# Nanobody mutations against a DUF4304 protein

The target was a DUF4304 domain-containing protein from Bacillota. Its binding site comprised the N-terminal tail, one face of a helix and a neighbouring strand.

Target sequence: MELNKTEEMAMKIIRELRGHMKNKIGSSEINNVVDDNNHRAFSINFQAYNYFCILLNYDRGRIGCSIQYGEKSFIGLENSQKWYEQADFDIFCKELQEQLELRIPDKFLEANGWK

Starting nanobody (VHH): QVQLQESGGGLVQAGGSLRLSCAASGYAVDILYMGWYRQAPGKEREFVAAIMDDQTRIYADSVKGRFTISRDNAKNTVYLQMNSLKPEDTAVYYCAAVFRGTSGYEPYWGQGTQVTVSS

Here is the predicted structure of the unmutated complex.
């Protein structure tokens, strides 16, 4: 038995994130996997910059990120919303980093060697 | 040849706990992930949980919050802690290990271990 296509896609995405963002990505978890004929969806929860918990959602070709501020409280990263098939992950990750770093104190970034 | 040895199955009452283990031995190459699938009588085999080489955990929606997967890299062993077990968790649980092969992902399967949850 092989992995379903949705699990493979989720694994590919987290590996791409780690490849581009390296030690800025901490622990991660893939959740809410749906793999129906016409509906593929999942979520990736990951720690970013030792500062934020990020939720990446994929649903029927749309991908986007939110910052989790509480158990059910999120702030959407509007510029991260894209069609997965058209996404350039170099650009996606660069834009994500820019949006997150704007919300992190410079001294914290300097202390971790990210600035 | 990769071999997967499962253990830890058994009979437990609803609300109880079990811990499954799966040890990989034999040919040692990059194990992309290790995980668990289950099959109840008359049903298709379904995904339960997995853990990647980078420690990323993957859970099916039906077990999230109740099951915890972990990995001991030194022993090439994956563990599934199953808490708050329900009768619908009754199944044969199969360990899977996926290796990074030359032509893609190559899954290997254990023989399965029975988990029975009585009401």
């Amino acid at each position: 038995m092989e992995l379903n296509k949705t699990e493979e896609m989720a694994m590919k995405i987290i590996r791409e994130l780690r490849g581009h963002m390296k030690n800025k990505i901490g622990s991660s978890e893939i959740n809410n996997v749906v793999d129906d004929n016409n509906h593929r969806a999942f979520s990736i929860n990951f720690q970013a910059y030792n500062y934020f918990c990020i939720l990446l959602n994929y649903d029927r070709g749309r991908i986007g990120c939110s910052i989790q501020y509480g158990e059910k409280s999120f702030i959407g990263l509007e510029n991260s919303q894209k069609w997965y098939e058209q996404a350039d992950f170099d650009i996606f990750c660069k834009e994500l980093q820019e949006q997150l770093e704007l919300r992190i104190p410079d001294k914290f970034l300097e202390a971790n060697g990210w600035k | 040849q990769v071999q997967l040895q499962e253990s830890g199955g058994g009979l437990v009452q609803a609300g109880g706990s079990l811990r499954l283990s799966c040890a990989a031995s034999g040919y040692a190459v990059d194990i992309l992930y290790m995980g668990w699938y289950r099959q109840a009588p008359g049903k298709e085999r379904e995904f339960v949980a997995a853990i990647m080489d980078d420690q990323t955990r993957i859970y099916a929606d039906s077990v999230k919050g109740r099951f915890t997967i972990s990995r001991d890299n030194a022993k090439n062993t994956v563990y599934l802690q199953m808490n708050s077990l329900k009768p619908e968790d009754t199944a044969v649980y199969y360990c899977a290990a996926v290796f990074r092969g030359t032509s893609g992902y190559e899954p290997y399967w254990g023989q399965g271990t029975q988990v029975t949850v009585s009401s």

All structures and binding outcomes here were computed, and none was measured in an experiment. Residues are numbered sequentially along each chain, not by an antibody scheme. Every mutation was made in the working design, the best nanobody so far, which changed only when a variant outranked it.

## 1. T56S

In the nanobody's CDR2, Thr56 hydrogen-bonded to target Ser28 and lay against target Ile30. Predicted binding was reduced with serine, and no reliable pose emerged. Serine keeps the hydroxyl, so the missing methyl group probably mattered for packing or for orienting that bond.

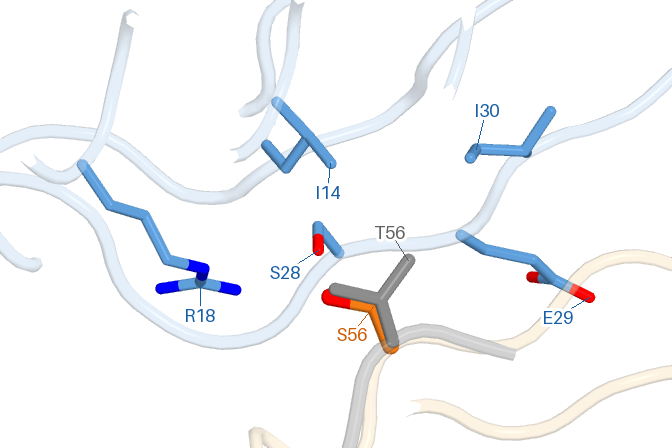
T56S is overlaid on the earlier pose, with the old side chain gray, the new one orange and target residues, including Ser28 and Ile30, blue. Dashes in these pictures mark polar contacts in a single prediction; some don't hold up in repeat predictions, and the text doesn't count them.

## 2. M52Y

Met52 of CDR2 rested on Met11, Ile14 and Arg15 of the target helix. Tyrosine came out ahead in the prediction and entered the working design. It kept the Met11 contact and hydrogen-bonded to target Glu7, while binder Thr56 and Ile58 gained contacts with the helix. These additions may have outweighed the packing given up, including that of binder Tyr33 on Met11.

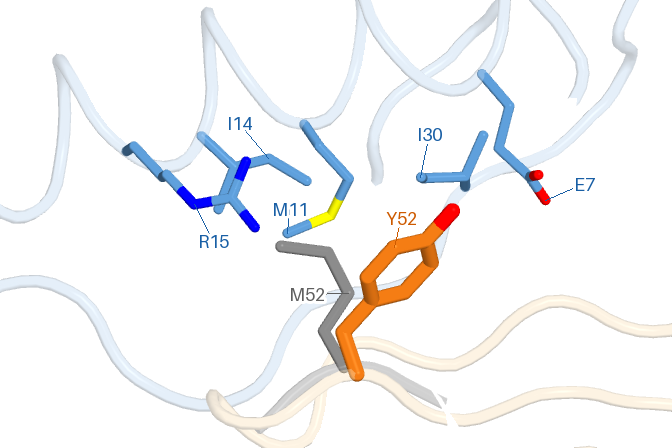
M52Y is shown with target Glu7, Met11, Ile14 and Arg15.

## 3. T56I

Thr56 now touched target Met11 and Ile14 as well as Ser28 and Ile30. Isoleucine brought a large predicted loss and left the binding mode uncertain. It branches like threonine, but its greater bulk and lack of a hydroxyl for Ser28 probably counted against it.

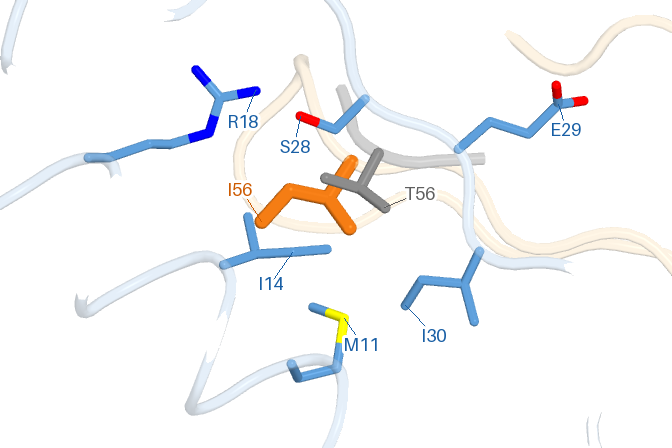
T56I appears among target Met11, Ile14, Ser28 and Ile30.

## 4. D54R

Asp54 in CDR2 formed a salt bridge with target Arg18. With arginine, predicted affinity was far lower, and the nanobody could not be placed with confidence. The mutation presumably turned an attraction into repulsion between two positive side chains.

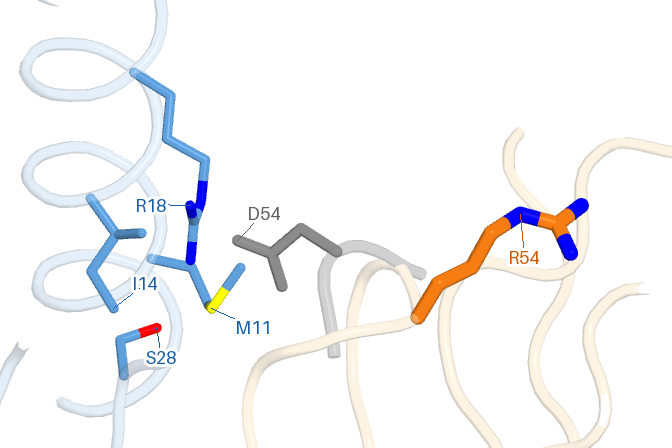
D54R is superimposed on the earlier pose beside target Ile14 and Arg18.

## 5. R57Q

Arg57 of CDR2 made backbone-to-backbone hydrogen bonds with target Ser28 and Ile30. The glutamine design fell far behind in the prediction, with no dependable pose. Glutamine has the same backbone groups, so these contacts did not explain the loss.

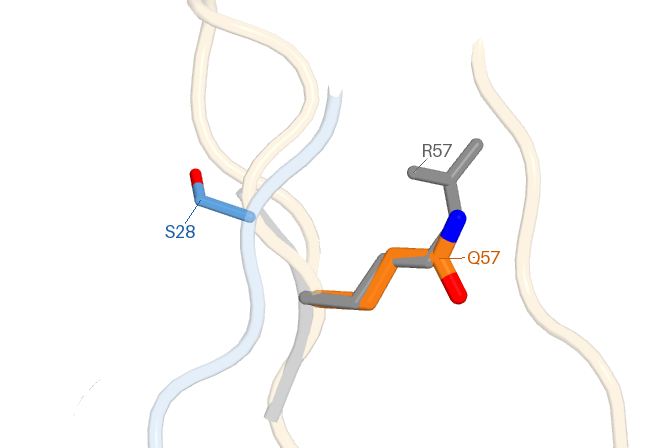
R57Q is laid onto the earlier pose near target Ser28.

## 6. R57Y

Tyrosine was next substituted for Arg57, at the same backbone pairing with the target strand. Predicted binding was greatly reduced, and the complex was again uncertain. The results with both an amide and an aromatic ring suggested a role for arginine's side chain, perhaps through charge or loop shape.

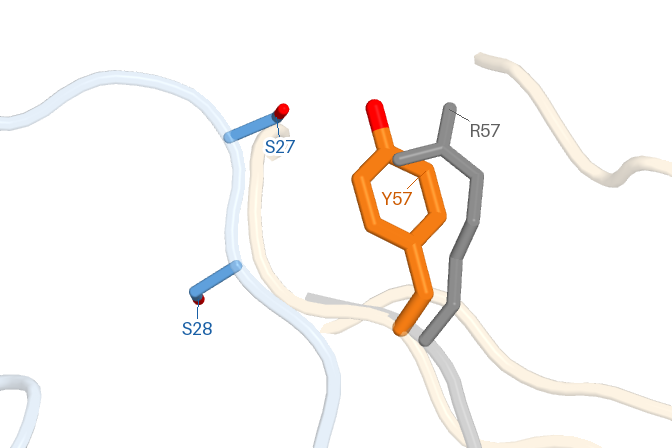
R57Y is drawn with target Ser27 and Ser28.

## 7. Y52F

Tyr52 contacted target Met11 and hydrogen-bonded to target Glu7. Predicted affinity was lower with phenylalanine. The ring still met Met11 and reached target Leu3, and binder Tyr33 gained a bond to the backbone of target Met1. However, the bond to Glu7 disappeared, as did the packing of binder Thr56 on target Ser28. The hydroxyl seemed useful when a ring occupied this position.

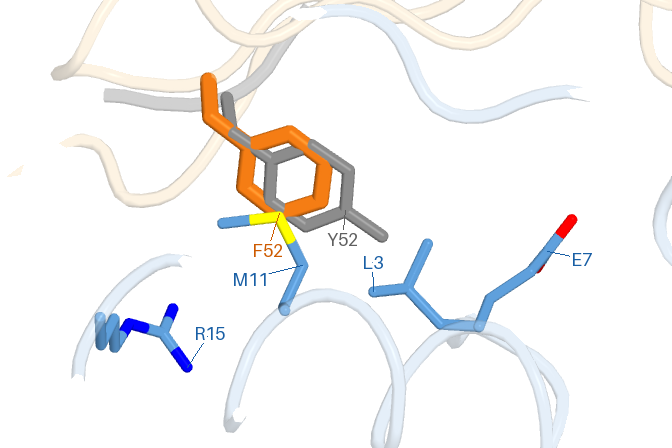
Y52F is shown with target Leu3, Glu7 and Met11.

## 8. L32D/S103E

Leu32 in CDR1 only grazed target Arg15, and Ser103 in CDR3 had no consistent contact with the target. The two acidic replacements improved predicted binding, and both were carried forward. Asp32 formed a salt bridge with Arg15, whereas Glu103 found no steady partner. The bridge was a plausible cause, but neither mutation was tested alone.

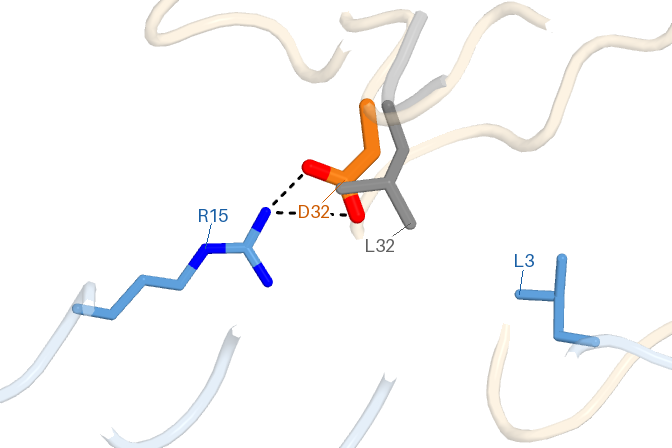
L32D appears beside target Leu3 and Arg15.

## 9. T56N

In the new working design, Thr56 bonded to target Ser28 and fitted against target Met11 and Ile30. Asparagine came out far behind in the prediction and gave no trustworthy pose. Polarity alone was apparently insufficient, perhaps because an amide lacks threonine's compact, branched shape.

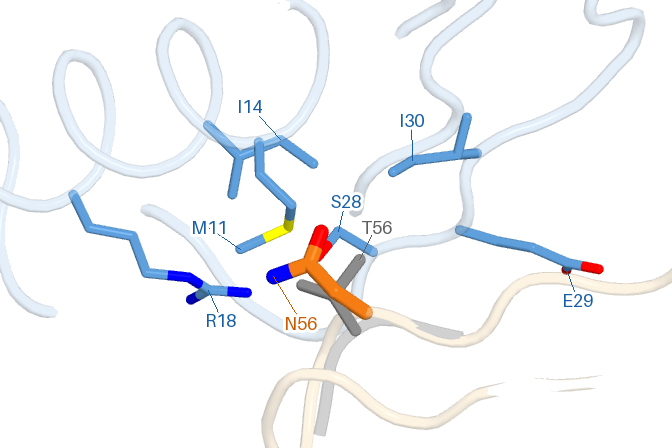
T56N is overlaid on the earlier pose with target Met11, Ser28 and Ile30.

## 10. T56Q/R100Q

Glutamine replaced both Thr56, the partner of target Ser28, and CDR3 Arg100, whose positive charge lay near that of target Arg15. The predicted loss was large, and the nanobody's placement was unresolved. Other results at position 56 made it the likelier cause, possibly masking some relief of repulsion, but the two effects were not separated.

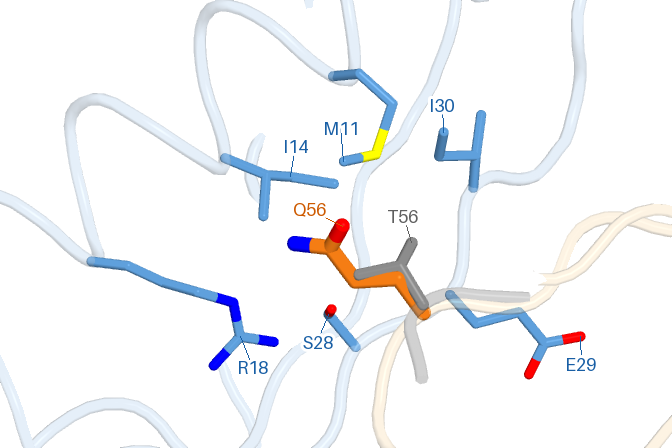
T56Q is superimposed on the earlier pose near target Ser28, Glu29 and Ile30.

## 11. Y52V

By this stage Tyr52 touched only target Met11, without its earlier hydrogen bond. Valine made predicted affinity much lower. It also touched Met11, but the nanobody shifted: binder Asp54 lost its salt bridge to target Arg18, while binder Gln55 engaged Arg18 and the backbone of target Ser28. Valine may have been too short to support the previous arrangement.

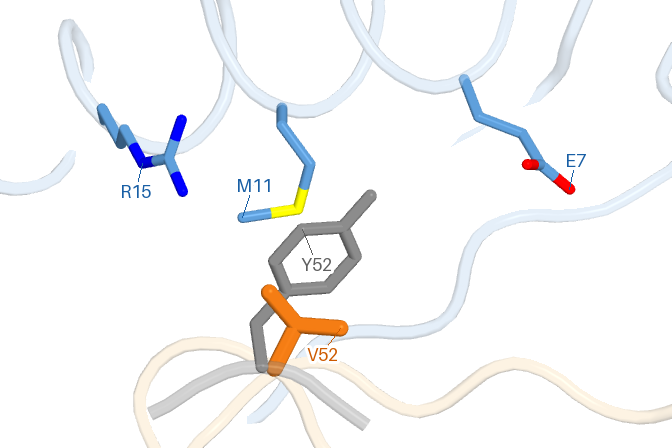
Y52V is drawn with target Glu7, Met11 and Arg15.

## 12. Y33D

Tyr33 in CDR1 leaned against target Leu3. Aspartate sharply reduced predicted binding, leaving no convincing model of the complex. A small, charged group was probably a poor substitute for a ring beside this hydrophobic residue.

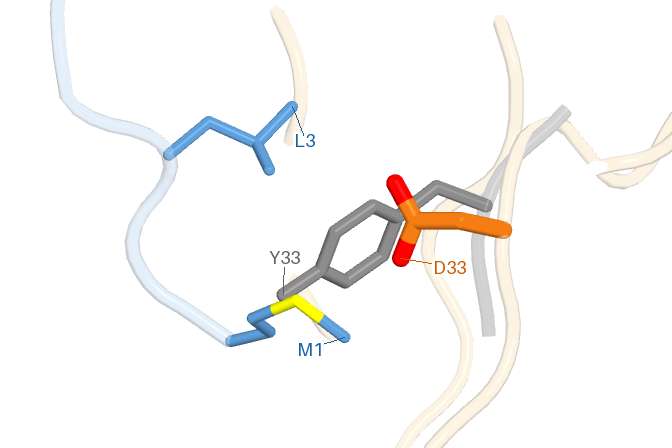
Y33D is shown near target Met1 and Leu3.

## 13. Q55R

Gln55 of CDR2 made only glancing contact with target Ser28. Arginine produced a large predicted loss and an uncertain pose. So slight a contact did not account for this, although a positive charge next to binder Asp53 and Asp54 might have weakened their attraction to the target's arginines.

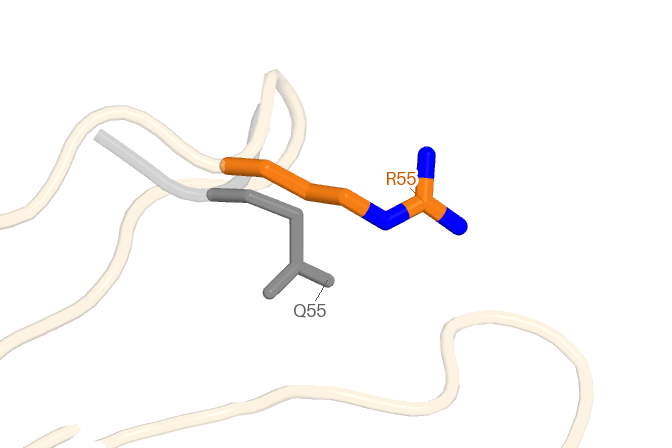
Q55R is shown with no target residue near enough to draw.

## 14. D54E

Glutamate lengthened the side chain of Asp54, which paired with target Arg18, by one methylene group. Predicted affinity was far lower, and no binding mode was well defined. Because the charge was preserved, this position appeared to depend on aspartate's length or its influence on the loop as well.

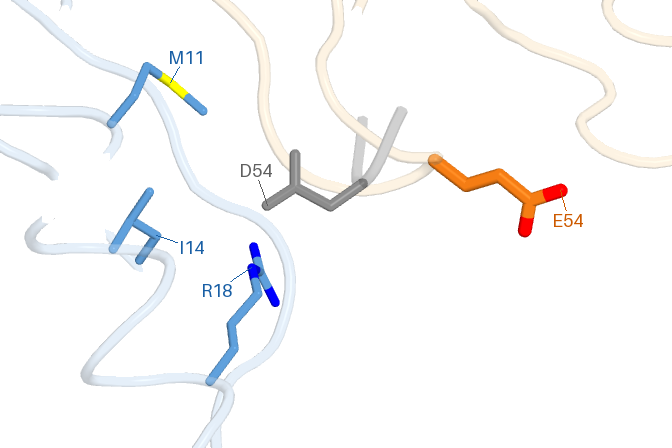
D54E appears with target Met11, Ile14 and Arg18.

## 15. Y52M

Tyr52, still resting on target Met11, was changed back to methionine. Predicted binding was greatly improved, and this became the working design. Met52 spanned target Met11, Ile14 and Arg15, while binder Tyr33 gained packing on target Glu7 and Met11 and a hydrogen bond to Glu7. A few contacts were lost, including the backbone bond from binder Arg57 to target Ser28.

The ranking in design 2 had thus reversed, and the only intervening sequence change was L32D/S103E. In that background tyrosine no longer bonded to Glu7, so flexible methionine may have offered the better fit and left room for Tyr33.

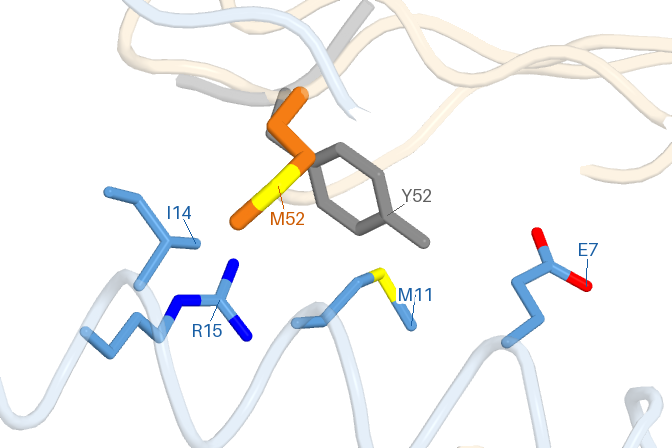
Y52M is drawn against target Glu7, Met11, Ile14 and Arg15.

## 16. P107L

Pro107 in CDR3 lay against Met1 and Leu3 of the target's tail. Leucine left predicted binding essentially unchanged, so proline stayed. The new side chain touched target Glu2 and Leu3, apparently an even exchange.

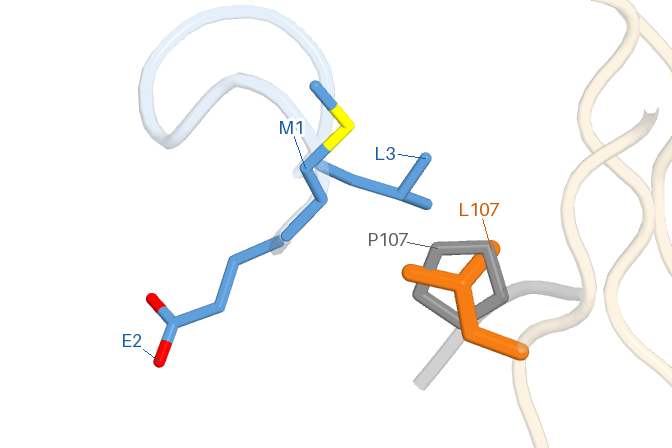
P107L is shown beside target Met1, Glu2 and Leu3.

## 17. P107G

Glycine removed the Pro107 ring that met target Met1 and Leu3. This design was about level in the prediction and was not adopted. Gly107 scarcely reached Met1, binder Arg45 and Trp109 each lost an interaction with that residue, and binder Phe47 gained one with target Asn4. Packing at position 107 seemed to contribute little.

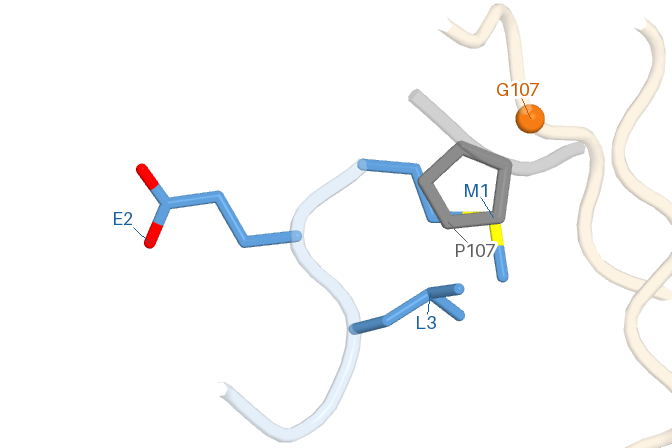
P107G appears with target Met1, Glu2 and Leu3.

## 18. Y33D

Aspartate again replaced Tyr33, which now contacted target Leu3 and Met11 and hydrogen-bonded to target Glu7. The design came out far behind in the prediction. Asp33 touched Met11 and formed a salt bridge with target Arg15, but the pose moved, and binder Tyr37 traded its bonds to target Asn4 and Glu7 for one to the backbone of target Glu2. The added charge pair apparently could not compensate for the ring.

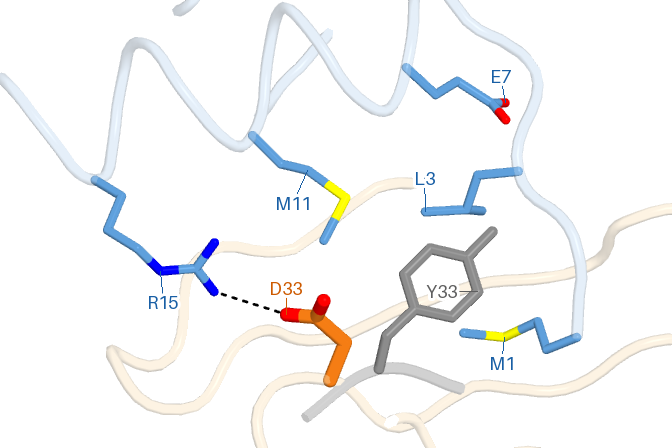
Y33D is drawn with target Leu3, Glu7, Met11 and Arg15.

## 19. D32Q/D53F

Asp32 in CDR1 and Asp53 in CDR2 both formed salt bridges with target Arg15. Replacing them with glutamine and phenylalanine greatly lowered predicted affinity, and no reliable pose remained. Removing both negative charges was the likely reason, although each mutation's share was unknown.

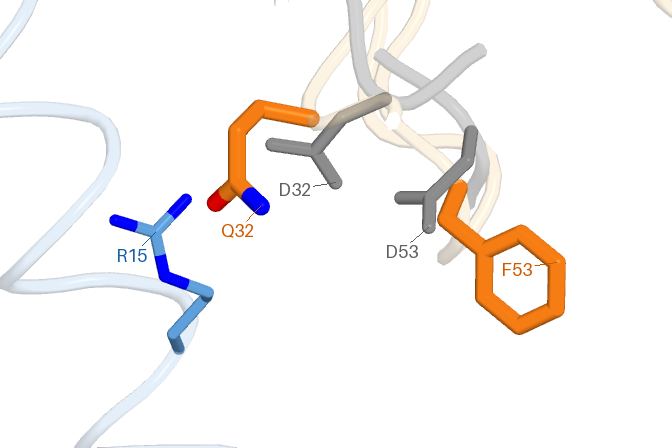
D32Q/D53F is shown with target Arg15.

## The final design and the target's preferences

Design 15 was the best overall, with predicted binding far above that of the start. Because position 52 had returned to methionine, it differed from the start only by L32D/S103E.

Final nanobody: QVQLQESGGGLVQAGGSLRLSCAASGYAVDIDYMGWYRQAPGKEREFVAAIMDDQTRIYADSVKGRFTISRDNAKNTVYLQMNSLKPEDTAVYYCAAVFRGTEGYEPYWGQGTQVTVSS

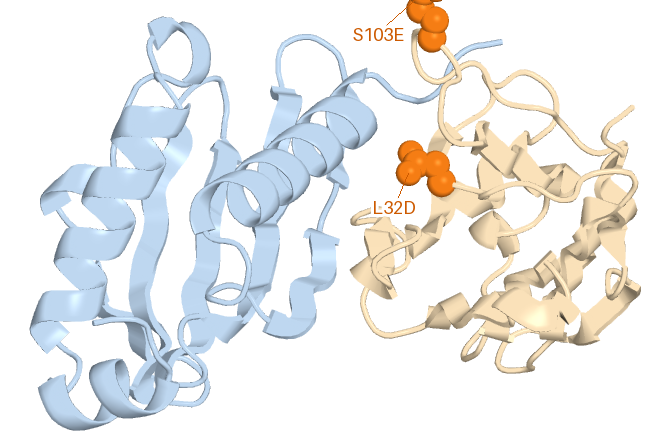
The final complex shows the target in pale blue and the nanobody in pale orange, with the L32D/S103E side chains as orange spheres.

The predictions favored a binder that met the target's helical arginines with acidic groups: Asp32 and Asp53 at Arg15, and Asp54 at Arg18. Glu103 accompanied Asp32 without an evident contact. For the target's hydrophobic surface, they favored the ring of binder Tyr33 over Leu3 and Met11 and, with L32D/S103E present, a long, flexible Met52 over Met11 and Ile14. Along the target strand, they favored the small, branched, hydroxyl-bearing Thr56 of the binder, followed by Arg57, which joined Tyr59 in backbone pairing. Framework residues such as Tyr37, Phe47 and Trp109 also made contacts but were not varied.

Binder position 107 tolerated both leucine and glycine. The changes to avoid, according to the predictions, were replacing Thr56 or Arg57, placing arginine at 54 or 55, lengthening Asp54, shortening position 52 to valine, exchanging Tyr33 for aspartate, and removing both acidic partners of target Arg15.